# Nanobody design against a Gemmatimonadota HMA domain

A binding site made mostly of β-strands poses a problem of mixed chemistry: a binder must cover greasy side chains while accommodating the polar and charged groups beside them. The target here was an HMA domain-containing protein from Gemmatimonadota. No binder was made or tested, and all structures and binding effects are predictions.

Target: MAEPKECGCHVRPLEPKAVPPDRATVTACLAVWGMGCPNCATRVRNALVGLQGVAATYVSLAPPIASVRYDPASVTESDLIAAVAGAAAGTSHEYWARILL

Starting nanobody: EVQLVESGGGLVQPGGSLRLSCAASGRTSSIRLVGWFRQAPGKGRELVASIDTASGDTYYPDSVEGRFTISRDNAKRMVYLQMNSLRAEDTAVYYCAALEILESGRPRIYWGQGTQVTVSS

Modelled complex:
Amino acid sequence: MAEPKECGCHVRPLEPKAVPPDRATVTACLAVWGMGCPNCATRVRNALVGLQGVAATYVSLAPPIASVRYDPASVTESDLIAAVAGAAAGTSHEYWARILL
Amino acid sequence: EVQLVESGGGLVQPGGSLRLSCAASGRTSSIRLVGWFRQAPGKGRELVASIDTASGDTYYPDSVEGRFTISRDNAKRMVYLQMNSLRAEDTAVYYCAALEILESGRPRIYWGQGTQVTVSS
Repeated sequence: MAEPKECGCHVRPLEPKAVPPDRATVTACLAVWGMGCPNCATRVRNALVGLQGVAATYVSLAPPIASVRYDPASVTESDLIAAVAGAAAGTSHEYWARILL
Repeated sequence: EVQLVESGGGLVQPGGSLRLSCAASGRTSSIRLVGWFRQAPGKGRELVASIDTASGDTYYPDSVEGRFTISRDNAKRMVYLQMNSLRAEDTAVYYCAALEILESGRPRIYWGQGTQVTVSS
């Protein structure tokens, strides 16, 4: 469910990096707070997909969750949480996440 | 396909208690997590409790920790939210939600229709 409120400048989705399928063996699900519009969801997605070792990321605004498939040798759960928080850099927003699964 | 039906909402005074119920039907075998979300007027939905269907591990944000308890009855396919020490800021529509992770890694979420909780003197 997208909020109609304008969240600032347009954010373009980034392309995922190539990760061998036999390395990206873990899927995490995160609760995400602070997203108010589609641009927020794209910022969070971009921050997660930008991590080395993340093969796929899906971010939903309603409900506010992210799903991340990744190589656990390259990316830790702490890296995922930090990436969500860092997605707000340069904006007036504040995001945070917690691992659910 | 999964269907969720909430019940148990209502009016309560500050400091009071309510117990919400969520009845699940359909193909529930692939559900990884069940949770409760709430939406106050003019705000987005926020998670207030979840339970992992395999491990039974629960999660609560700080705003409700110690006051809300999620539980389930697998035989009845029911999930409950016990809400104690209710405050005016807990006023919201409460939604039961079930989360499936598809083979692609994409989340699929199922929502109930919601039940209103109003905390007012």

Numbering is sequential along each chain, rather than by an antibody scheme. Residues are the binder's unless marked as the target's. Each design was compared with the parent sequence, the best one up to that point.

## L33->M, P107->V

The starting nanobody could not be placed reliably on the target, so L33 (CDR1) and P107 (CDR3) had no assignable contacts. The parent sequence was predicted to bind better than this design. The variant was also unplaced, leaving the loss unexplained.

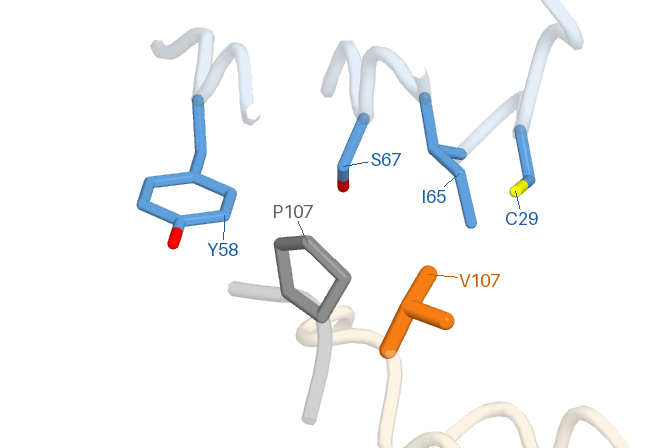
P107->V near target C29, Y58, I65 and S67, with the old side chain gray, the new one orange and target residues blue. These views use one predicted model apiece and draw its polar contacts as dashes; a bond that most other predictions lack is treated as absent in the text.

## R32->L, Y59->W, I101->Q, R106->V

These changes spanned all three CDRs, at positions with no established partners. Swapped into the parent sequence, they impaired modelled binding. No dependable pose emerged to show why.

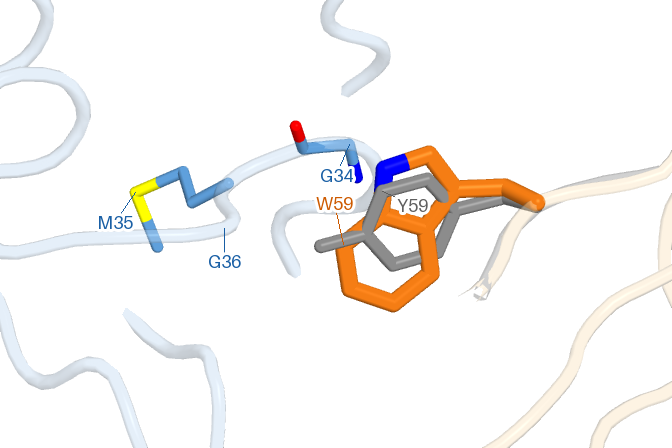
Y59->W near target G34, M35 and G36, with the old binder laid onto the new pose.

## L33->V, S104->V

Valine replaced L33 and the CDR3 residue S104, neither with known contacts. In this binder, the pair reduced predicted binding. The interface remained undefined.

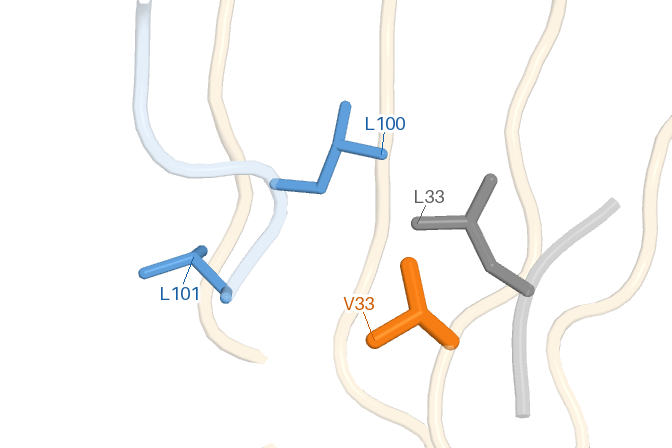
L33->V near target L100 and L101.

## A54->S, R106->E

A54 (CDR2) and R106 (CDR3) likewise had no assigned partners. On this prediction, the changes made binding stronger, and the design became the parent sequence. A credible pose appeared, with E106 against target Y58 and S54 making no consistent contact. Reversing the charge at 106 may have suited a site containing arginines, though that change was not isolated.

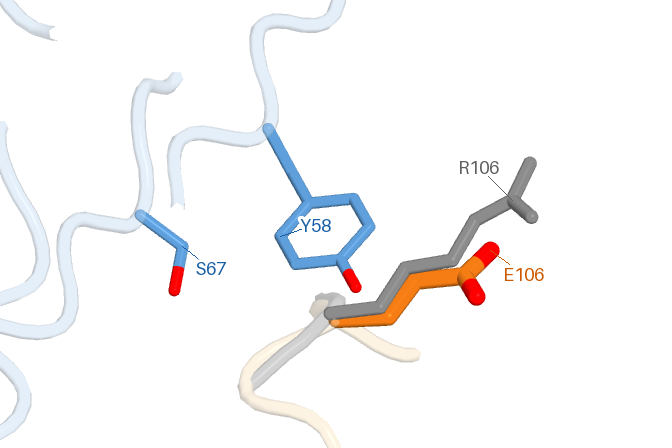
R106->E near target Y58 and S67.

## L33->N, Y59->L, I101->N, S104->G

L33 had rested on target L100 and L101, and Y59 (CDR2) on target W33, R98 and L100. I101 (CDR3) had grazed target T27, S67 and L101, and S104 target Y58 and R69. Computed binding was impaired. The pose became uncertain, plausibly because asparagines replaced two greasy residues facing target leucines.

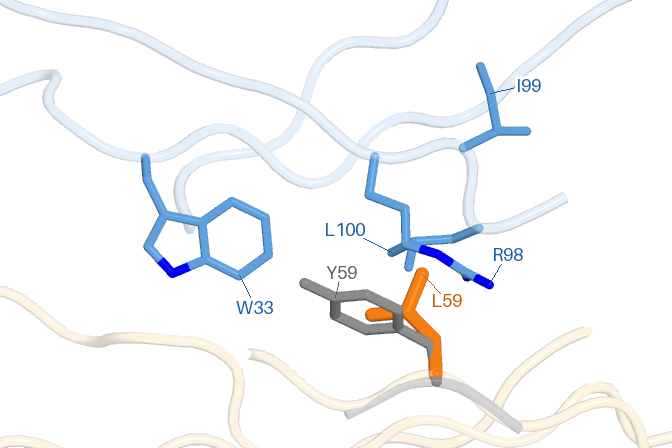
Y59->L near target W33, R98, I99 and L100, laid onto the parent's pose.

## S104->D, E106->G

S104 had lightly touched target Y58 and R69, while E106 lay against that tyrosine. The parent sequence was expected to remain the better binder. The variant had no reliable pose; glycine may have uncovered the ring and loosened the loop.

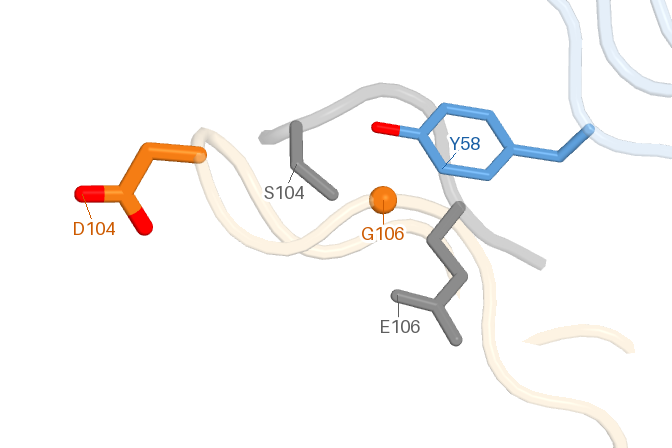
S104->D and E106->G near target Y58, laid onto the parent's pose.

## L33->N, D52->T

L33 had covered target L100 and L101, and D52 (CDR2) had also met target L101. Together, the swaps impaired predicted binding. Placement became doubtful, again consistent with an amide being a poor partner for leucines.

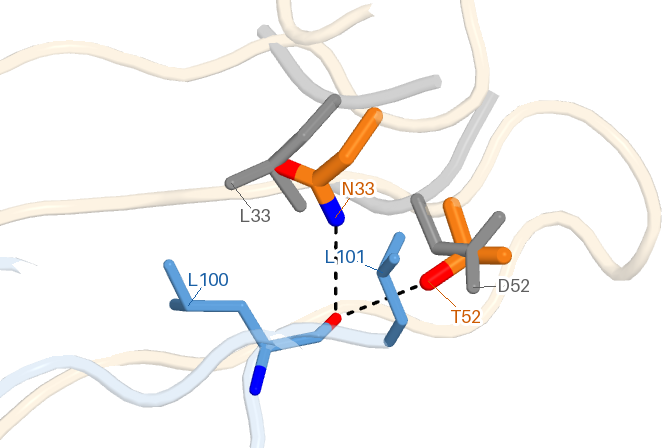
L33->N and D52->T near target L100 and L101.

## I101->V, G105->D

I101 had brushed target T27, S67 and L101, and G105 (CDR3) had formed a backbone hydrogen bond with target S67. These changes reduced modelled binding. No firm pose remained. Valine may have reached too little of the surface, or aspartate may have disturbed the loop.

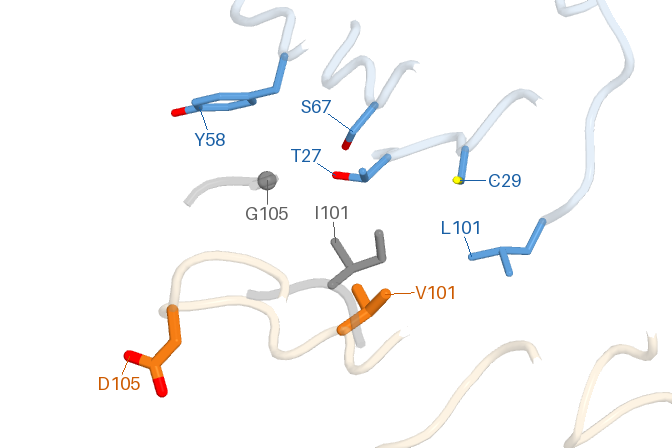
I101->V and G105->D near target T27, C29, Y58, S67 and L101, laid onto the parent's pose.

## D57->R, S104->T

D57 (CDR2) had lacked a lasting contact, and S104 had only skimmed target Y58 and R69. The prediction was for much stronger binding, making this the parent sequence. R57 just reached target E77 and I99, and T104 made a backbone hydrogen bond with target Y58. Arginine probably suited the acidic target E77 better than aspartate had, while threonine may have steadied CDR3.

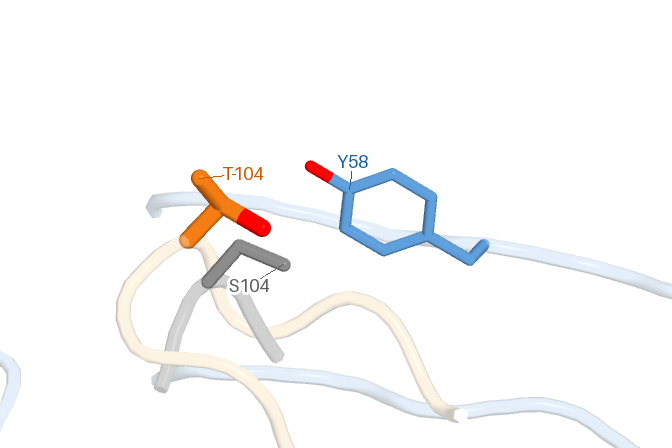
S104->T near target Y58.

## L33->I, T104->S

L33 had sat on target L100 and L101, and T104 had made the backbone bond to target Y58. The variant was computed to bind less well. Yet I33 kept both leucines and added target C29, S104 kept the bond, and P107 gained target I65. The contacts did not explain the decline.

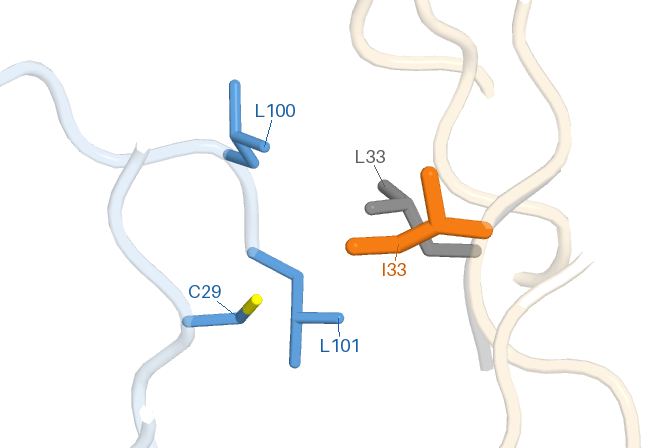
L33->I near target C29, L100 and L101.

## D52->N, L99->F

D52 had leaned on target L101, while L99 (CDR3) had only grazed target C29, I65 and L101. This design was predicted to outperform the parent sequence and replaced it. F99 settled on target C29 and I65, N52 brushed target L100 and L101, and I109 left target I65. The ring probably filled this nonpolar patch better, and removing a charge beside leucines may also have helped.

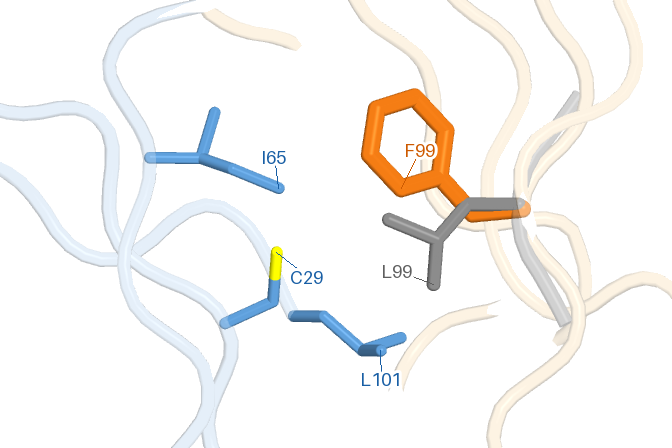
L99->F near target C29, I65 and L101.

## S50->W, I101->T

S50 (CDR2) had scarcely reached target L100, whereas I101 now packed against target T27 and L101. The swaps severely impaired predicted binding. The pose was no longer trustworthy, perhaps through crowding by tryptophan or the loss of nonpolar surface at 101.

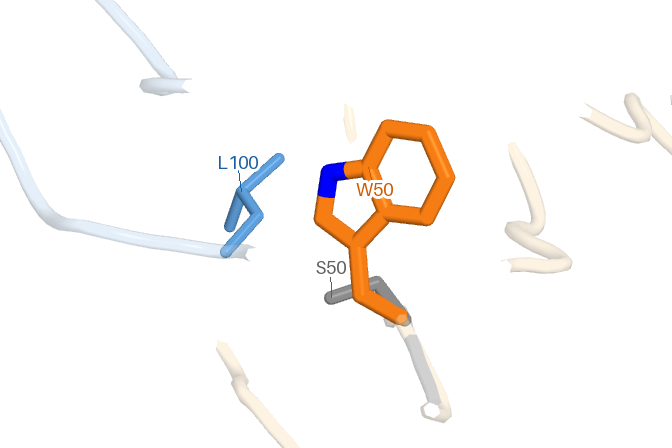
S50->W near target L100, laid onto the parent's pose.

## L33->M, R57->L, E103->A, P107->V

L33 had contacted target L100 and L101, and P107 target Y58 and S67. R57 had brushed target I99 and L101, and E103 (CDR3) target R69. These changes greatly reduced modelled binding. The variant could not be placed reliably. Losing two charges and a stiffening proline could each have contributed.

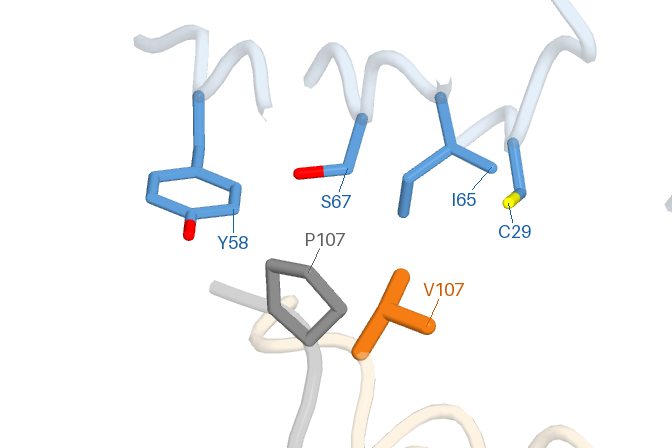
P107->V near target C29, Y58, I65 and S67.

## R32->N, T104->V

R32 (CDR1) had lain against target L101, and T104's backbone hydrogen bond was now with target R69. Binding was predicted to be weaker. N32 kept its contact and I101 gained target C29, but V104 had no steady partner, F99 left target C29, and G105 lost its bond to target S67. Since valine resembles threonine in shape, the missing hydroxyl may have mattered.

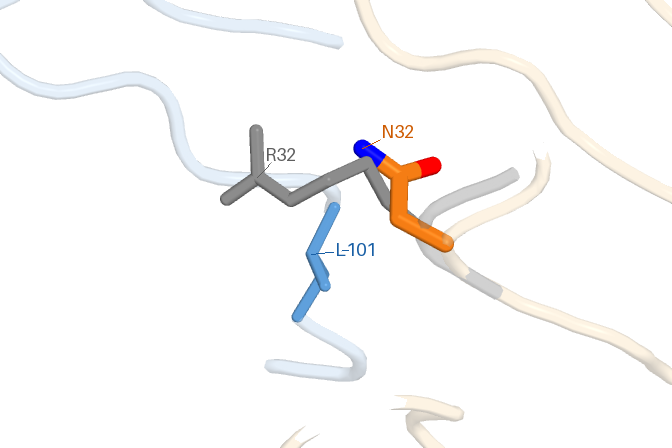
R32->N near target L101.

## Y59->M, I101->F, G105->A, E106->P

Y59 had covered target W33, R98 and L100, and I101 target T27 and L101. G105 had bonded through the backbone to target S67, and E106 had rested on target Y58. Computed binding improved, and this became the parent sequence.

F101 spread across target T27, C29, S67 and L101, while M59 kept target R98 and L100. P106 lay on target Y58, which also formed backbone bonds with T104 and A105. L33 gained target C29 as F99 lost it, and P107 left target Y58. A broader side chain at 101 and a stiffer loop were plausible, but inseparable, causes.

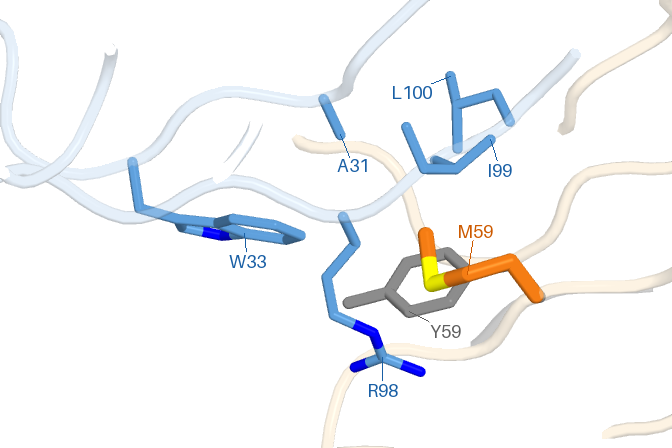
Y59->M near target A31, W33, R98, I99 and L100.

## R32->K, F99->H

R32 had packed against target L101, and F99 against target I65. The parent sequence was predicted to be by far the better binder. The variant had no convincing pose. Polar histidine probably suited the isoleucine poorly, though the lysine may have contributed.

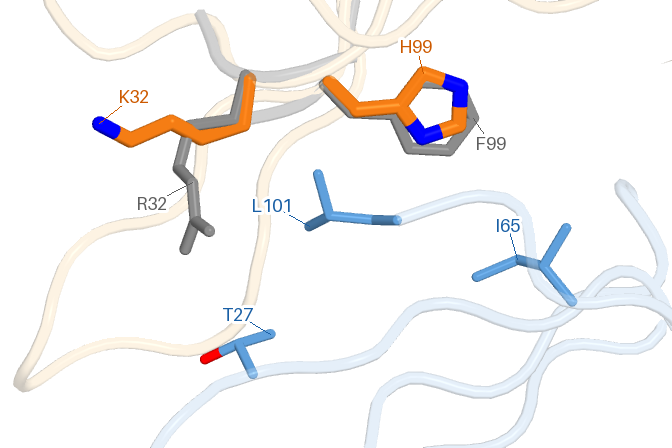
R32->K and F99->H near target T27, I65 and L101, laid onto the parent's pose.

## S50->W, M59->L

S50 had just touched target L100, and M59 had covered target R98 and L100. The changes sharply impaired expected binding. W50 met target I65 and L100, L59 kept methionine's partners, L33 gained target L101, and F99 gained target P63. However, framework L47 lost target L100, F101 lost target S67, and A105 lost its bond to target Y58. Tryptophan's bulk may have shifted the interface.

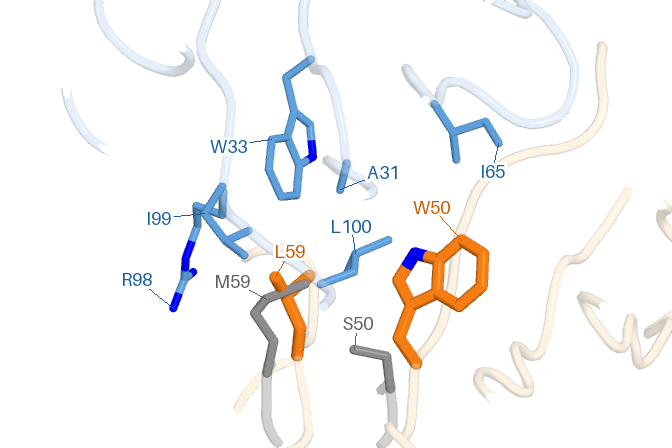
S50->W and M59->L near target A31, W33, I65, R98, I99 and L100.

## What the predictions favor

The best design came from Y59->M, I101->F, G105->A and E106->P, and also carried D52->N, A54->S, D57->R, L99->F and S104->T. It had a confident interface and was predicted to bind far better than the start.

Final nanobody: EVQLVESGGGLVQPGGSLRLSCAASGRTSSIRLVGWFRQAPGKGRELVASINTSSGRTMYPDSVEGRFTISRDNAKRMVYLQMNSLRAEDTAVYYCAAFEFLETAPPRIYWGQGTQVTVSS

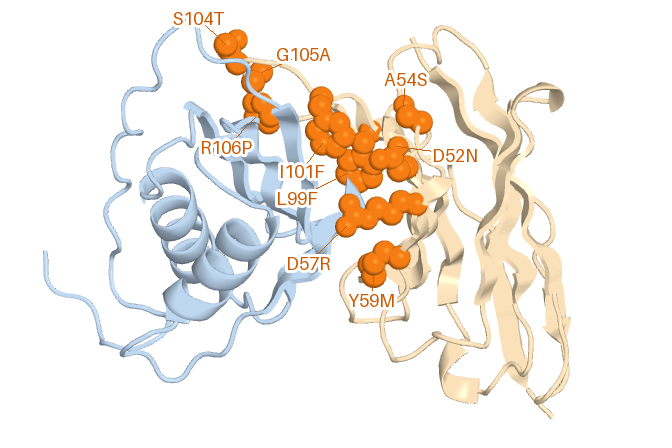
The final complex, with the target pale blue, the binder pale orange and side chains that differ from the start as orange spheres.

The predictions favored a nonpolar core. L33, L47, M59 and F101 covered the target's C29, L100 and L101 between them, with R32 also lying against target L101. F99 covered target I65, and F37, I109 and W111 gathered on target P63.

Around that core, they favored complementary charges, with salt bridges from R57 to target E77 and from E103 to target R69. They also favored a probably rigid CDR3, in which T104 and A105 made backbone bonds with target Y58, and P106 and P107 rested on target Y58 and S67, respectively.

Changes always came in groups, so these preferences remain inferences. The predictions argued against polar residues at 33, 99 or 101, tryptophan at 50, and replacing L33 or T104 even with close relatives.